Q: How does a binder cover a site where exposed hydrocarbon lies beside positive charge? Here leucines and aromatic rings adjoin a cluster of arginines.

The target is a DUF1990 domain-containing protein: MSDLTYPEIGATAGVLPPGYHHVRAERVIGRGRFAFEQAADALLCGAVQRRAGATVRMSETPLRVGTRIDMRLGPFGIPCLVVWAERDDQHAGFAYGSLPGHPESGEERFELALAPTGEVTFTITAFSRPGRWFTRLAWPLNRAIQRRMTARYLCTLDSPTR

The starting design is a 94-residue minibinder: EDPIMFLIDMLQLYADFIDDDDEIDFKVLKDFAKYLGKKIKKSGKKDKYRKAVRKAYKDFRKKYERAKRRPGGVPPDDQEAFAAFMRILDEAIR

Modelled complex:
Amino acid sequence: MSDLTYPEIGATAGVLPPGYHHVRAERVIGRGRFAFEQAADALLCGAVQRRAGATVRMSETPLRVGTRIDMRLGPFGIPCLVVWAERDDQHAGFAYGSLPGHPESGEERFELALAPTGEVTFTITAFSRPGRWFTRLAWPLNRAIQRRMTARYLCTLDSPTR
Amino acid sequence: EDPIMFLIDMLQLYADFIDDDDEIDFKVLKDFAKYLGKKIKKSGKKDKYRKAVRKAYKDFRKKYERAKRRPGGVPPDDQEAFAAFMRILDEAIR
Repeated sequence: MSDLTYPEIGATAGVLPPGYHHVRAERVIGRGRFAFEQAADALLCGAVQRRAGATVRMSETPLRVGTRIDMRLGPFGIPCLVVWAERDDQHAGFAYGSLPGHPESGEERFELALAPTGEVTFTITAFSRPGRWFTRLAWPLNRAIQRRMTARYLCTLDSPTR
Repeated sequence: EDPIMFLIDMLQLYADFIDDDDEIDFKVLKDFAKYLGKKIKKSGKKDKYRKAVRKAYKDFRKKYERAKRRPGGVPPDDQEAFAAFMRILDEAIR
């Protein structure tokens, strides 16, 4: 918690802070109890990040608040700390924040909801800014990569067709 | 850490993440190539970066050729932006 590179810890749950780039995206990934439970199991074991192309090492599996997640995308190390994690019968999710060495500073939240109608929706909420001074030099390209990563994430939990 | 290599690695990462049906922001590529090309020229070390830039260059050319074959193709403004991207990078490492 104390090593996070930003002060707005948990802010992906509410109003996103000014001075950051904001992302919010969602996708219906399936229907019903089975689709929700399967997606929630995968989510809390780091499957979203792995299926999107990252190498993922987690200090604990399944993840919980305080779990360290060390990812790698190509040559880039992406150290994160889980700041929120919950699961109940209708909701599952977690958020992680950036640690020193991360190319960005910010927080990303991944959550699933099982609606009364039976739809399972996967929602990604994030705020970020350059975390290292030379990340600022690549910022327009970084935002393009971030958009591609978010799009990939959204497609990682789709329920298998039976 | 090498800021120019960081920029080239970011460019390569973008190439790696583009799928066949993704939209490519050709104007961002052109603007980035202008910036990266200036940095490489100012460094006086183009030989150091030549291999990495050429890899990214080839990967984006492949993605561009696939984009041209989609219904609707690539609009003329985007064709011009991509041509500029390629020329700027090639000149920077020549």

A: Nonpolar surface generally favors burial, while charges need water or polar partners. This binder offers two helices and the loop between them. All structures and outcomes here are computed predictions, untested by experiment. Each mutant is built on and compared with the baseline, the best design so far.

Q: What does Y14F do in the binder's first helix?

A: Tyr14 lies against target Leu141, Ala144, Ile145 and Arg148. Predicted affinity falls, so tyrosine stays. Phenylalanine keeps the nonpolar partners but loses Arg148, suggesting that the hydroxyl helps the ring reach the polar edge of the site.

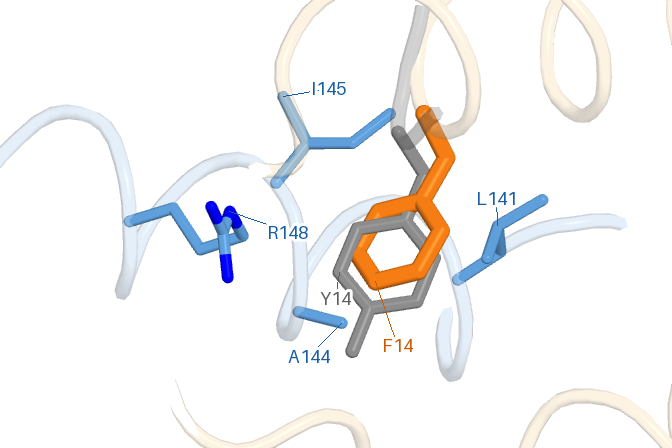
Y14F beside target Leu141, Ala144, Ile145 and Arg148, with the old side chain gray, the new one orange and target residues blue. In every panel, a dashed line is a polar contact in that particular model; only those that persist from model to model count as bonds in the text.

Q: And D9F, in the same helix?

A: Asp9 rests against Pro75 and Phe76 in a target loop. The modelled interface deteriorates sharply, and the substitution is dropped. The mutant cannot be placed reliably on the target, so there are no contacts to explain why.

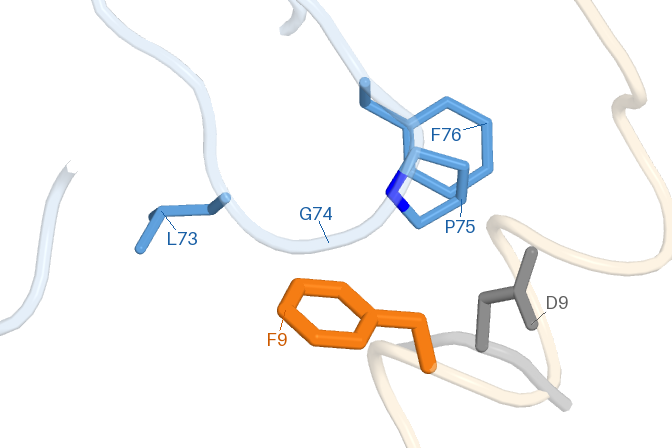
D9F with target Leu73, Gly74, Pro75 and Phe76.

Q: What about D16A?

A: Asp16, late in the first helix, only grazes target Arg152. The mutant underperforms in silico and is set aside. Alanine's contact is just as marginal, so the cost may be a lost long-range attraction to the arginines.

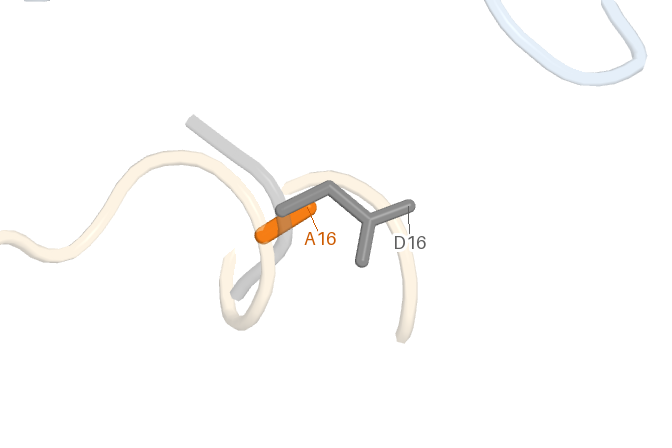
D16A, with no target residue near enough to draw.

Q: How does Y35L fare in the second helix?

A: Tyr35 leans on target Leu137. Predicted affinity rises greatly, and this becomes the baseline. Leu35 reaches both Leu137 and Ala138, although binder Leu11 eases off target Leu141. A compact aliphatic side chain probably fits this nonpolar spot better than a long phenol.

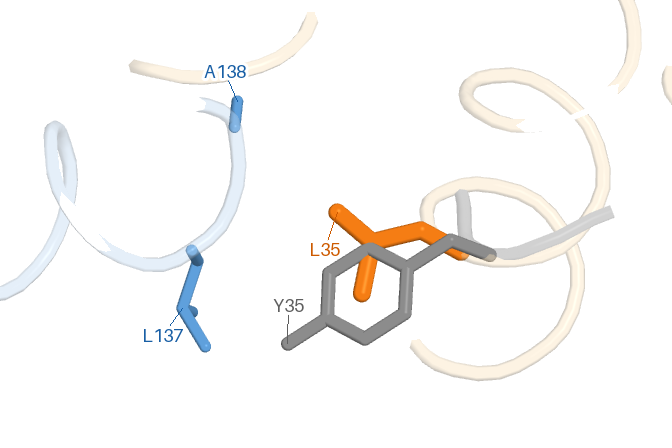
Y35L with target Leu137 and Ala138.

Q: What happens with E1D, at the binder's amino terminus?

A: Glu1 forms a salt bridge with target Arg132 and touches Phe134. Predicted affinity is about level, and the baseline keeps glutamate. The shorter aspartate holds the bridge but gives up Phe134, a contact that seems to matter little.

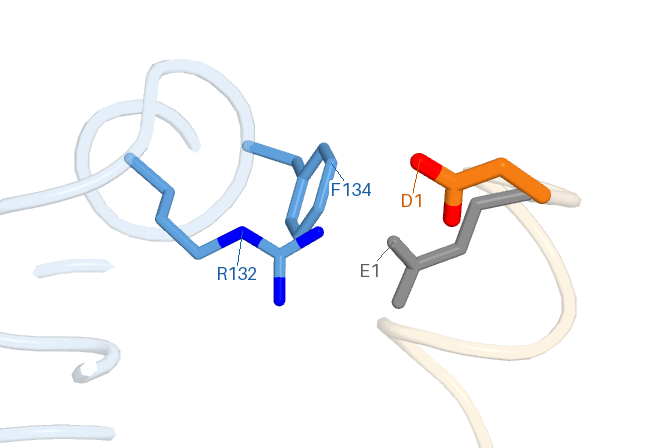
E1D with target Arg132 and Phe134.

Q: And L7V, in the first helix?

A: In this baseline, Leu7 merely brushes target Phe134 and Ala138. The mutant is predicted to bind far more weakly, so leucine remains. Val7 skims only Ala138. Binder Leu11 regains target Leu141, but binder Val28 and Leu35 lose Pro140 and Ala138, respectively. Valine, branched near the backbone and less suited to helices, may shift how both helices sit.

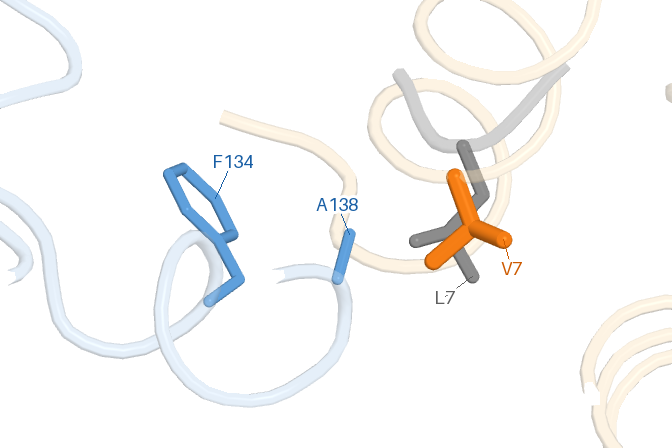
L7V with target Phe134 and Ala138.

Q: What of P3F together with L35V?

A: Pro3, at the start of the first helix, meets target Trp133 and Phe134, while binder Leu35 covers Leu137 and Ala138. The pair underperforms badly in silico, and neither is kept. Phe3 retains proline's partners, whereas Val35 has no lasting contact with the target. Valine may be too short, though the phenylalanine could share the blame.

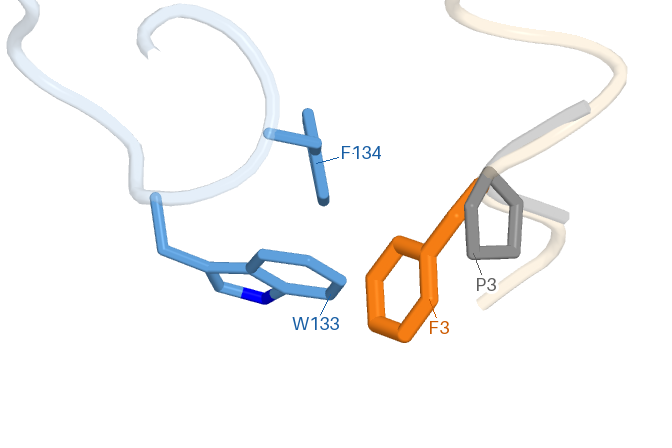
P3F with target Trp133 and Phe134.

Q: What does F17L do at the other end of that helix?

A: Phe17 touches target Leu73, Met149 and Arg152, with a backbone hydrogen bond to Arg148. The modelled interface improves, and Leu17 joins the baseline. It loses Leu73, keeps the rest and adds a backbone hydrogen bond to Arg152, while binder Tyr14 picks up target Arg148. The smaller side chain may let the helix end settle against the arginines.

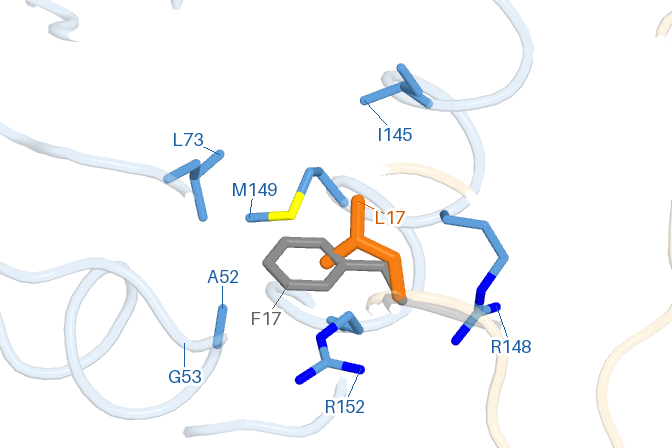
F17L with target Leu73, Ile145, Arg148, Met149 and Arg152.

Q: How about F6I with D22A?

A: Phe6, in the first helix, contacts target Phe76 and Phe134. Asp22, in the binder's loop, lies against target Arg148 and forms a salt bridge with it. This mutant is predicted to bind more tightly, and both substitutions carry forward. Ile6 adds target Trp133, and Ala22 still touches Arg148 without the bridge. Other contacts shift: binder Leu7 gains target Leu137, for example, and binder Leu17 loses its bond to Arg152. Isoleucine may nest better among the aromatic rings, but neither substitution can be credited alone.

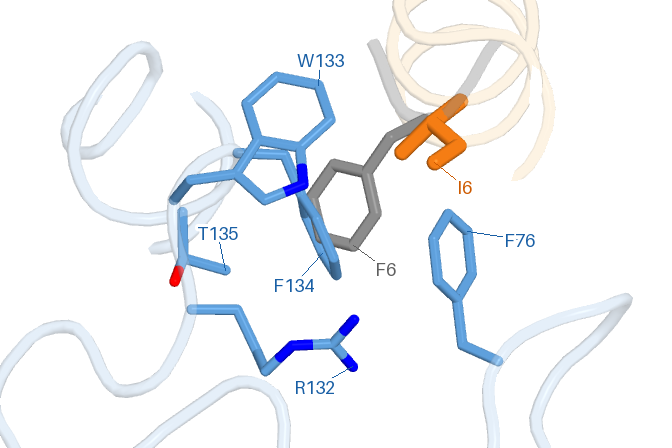
F6I with target Phe76, Trp133 and Phe134.

Q: And D19Y, also in the loop?

A: Asp19 pairs its charge with target Arg148 and Arg152. Predicted affinity hardly moves, and the baseline stands. Tyr19 lies against Arg152, which perhaps offsets the lost salt bridges.

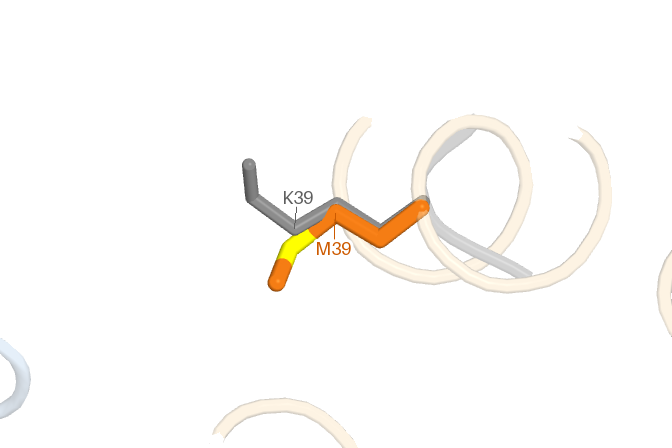
K39M, discussed below, with the old binder overlaid on the new pose and no target residue near enough to draw.



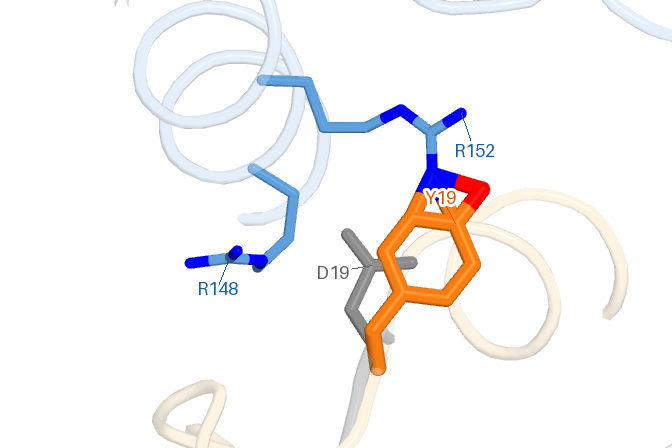
D19Y with target Arg148 and Arg152.

Q: What about K39M, which comes just before D19Y on the same baseline?

A: Lys39, in the second helix, has only a glancing contact with target Leu137. Predicted affinity falls steeply, so lysine stays. Methionine finds no consistent partner, and the contacts do not explain so large a loss.

Q: What follows from D9Y with L17R?

A: Asp9 sits on target Pro75 and Phe76, and binder Leu17 on target Arg148, Met149 and Arg152. The modelled interface deteriorates severely, and both are discarded. Tyr9 keeps the same neighbors. Arg17 loses the backbone hydrogen bond to Arg148 and brings positive charge close to Arg152. Repulsion is plausible, but D9F suggests that a ring at position 9 could also hurt.

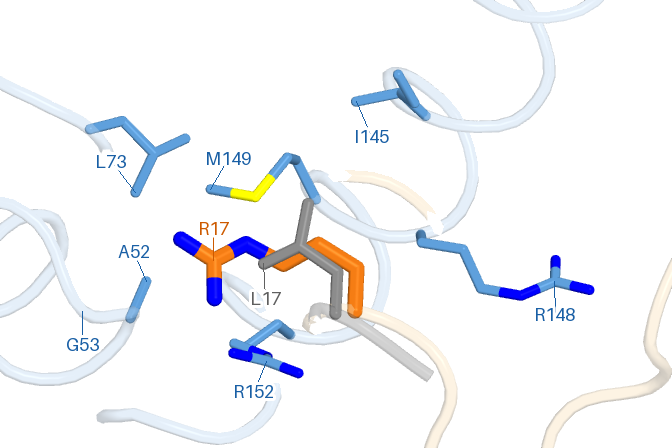
L17R with target Arg148, Met149 and Arg152.

Q: And L17K with L35Y?

A: Leu17 has those same partners, and binder Leu35 now rests on target Leu137 alone. The mutant is predicted to bind much more weakly, so both leucines stay. Lys17 preserves the backbone bond but puts its charge near Arg152, and Tyr35 still touches Leu137. Repulsion and the reversal of Y35L probably both contribute.

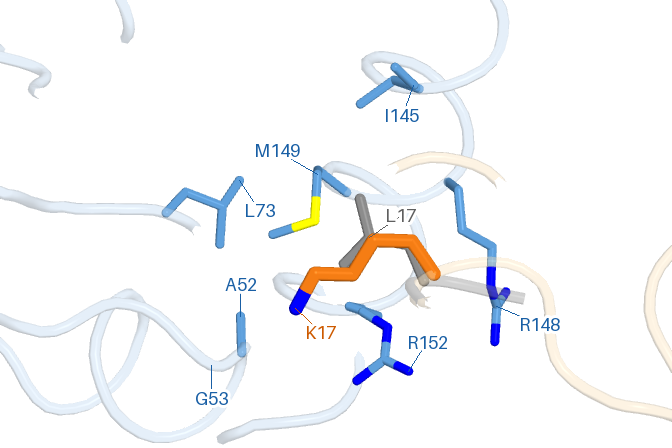
L17K with target Arg148, Met149 and Arg152.

Q: What does D16E change?

A: Asp16 remains at the fringe of target Arg152. The mutant roughly matches the baseline in silico and is not adopted. Glutamate is equally peripheral. Taken with D16A, this suggests that negative charge matters more here than length.

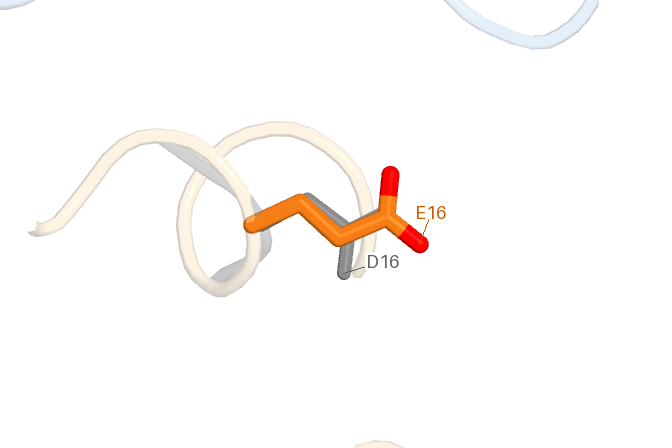
D16E, with no target residue close enough to show.

Q: How do L17D and V28M fare together?

A: Leu17 meets target Arg148, Met149 and Arg152, while Val28, in the binder's second helix, covers target Pro140 and Leu141. Predicted affinity falls, leaving the baseline unchanged. Met28 keeps valine's partners, but Asp17 loses Met149 and the backbone bond, and binder Asp25 loses its salt bridge to target Arg147. Complementary charge may not repay the lost nonpolar contact, though the two substitutions' effects cannot be separated.

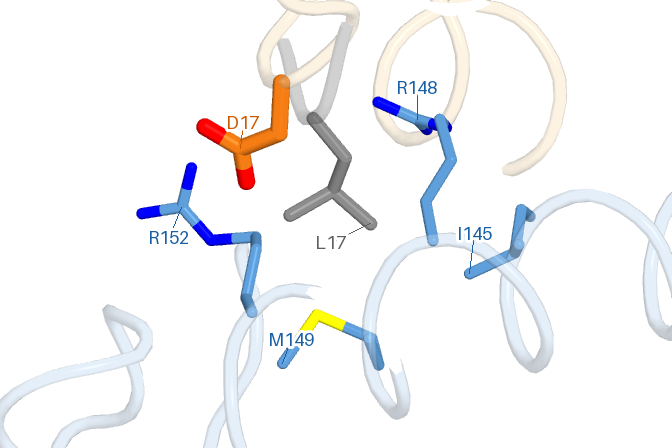
L17D with target Ile145, Arg148, Met149 and Arg152.

Q: What about L11P?

A: Leu11, midway along the first helix, scarcely reaches target Leu141. In silico the mutant underperforms by a wide margin and is rejected. Pro11 does contact Leu141, but binder Leu17 no longer nestles against target Arg148. Proline lacks the amide hydrogen that a helix uses for bonding, so it probably distorts this one.

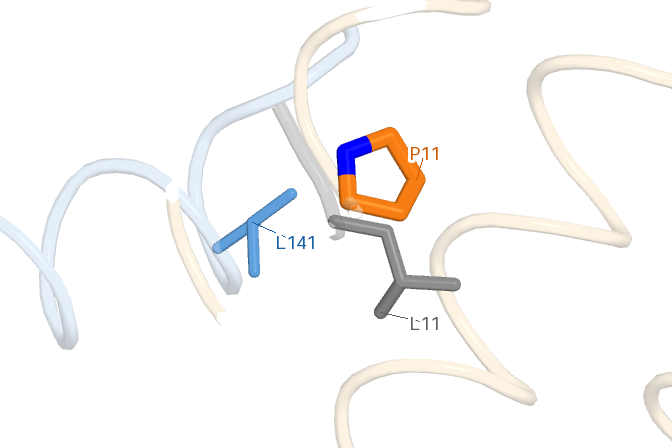
L11P with target Leu141.

Q: Which design is best overall?

A: The one carrying F6I, F17L, D22A and Y35L, predicted to bind far more tightly than the start: EDPIMILIDMLQLYADLIDDDAEIDFKVLKDFAKLLGKKIKKSGKKDKYRKAVRKAYKDFRKKYERAKRRPGGVPPDDQEAFAAFMRILDEAIR

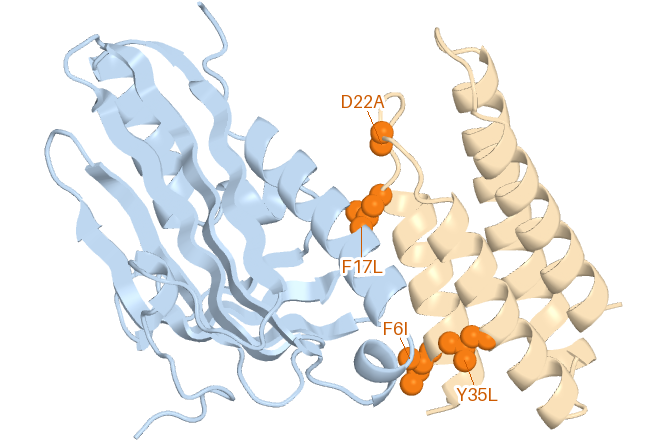
The final complex, with the target pale blue, the binder pale orange and side chains that differ from the start as orange spheres.

Q: So what does this target want from a binder?

A: The predictions favor a largely nonpolar helical face with an acidic edge. Binder Pro3, Ile6, Leu7, Met10, Leu13 and Tyr14 cover the target's hydrophobic surface around Phe76 and from Trp133 to Ile145, supported by binder Val28, Phe32 and Leu35. Leucine is preferred to the starting aromatics at 17 and 35, and tyrosine to phenylalanine at 14. Binder Asp19 and Asp25 pair with target arginines, and an acid is favored at 16, although the salt bridges from 19 and 22 appear replaceable.

They disfavor phenylalanine at 9, valine at 7, proline at 11 and methionine at 39, even though the last three replace residues with little direct contact. Charge at 17 and valine at 35 also look unfavorable, but that evidence comes only from paired substitutions.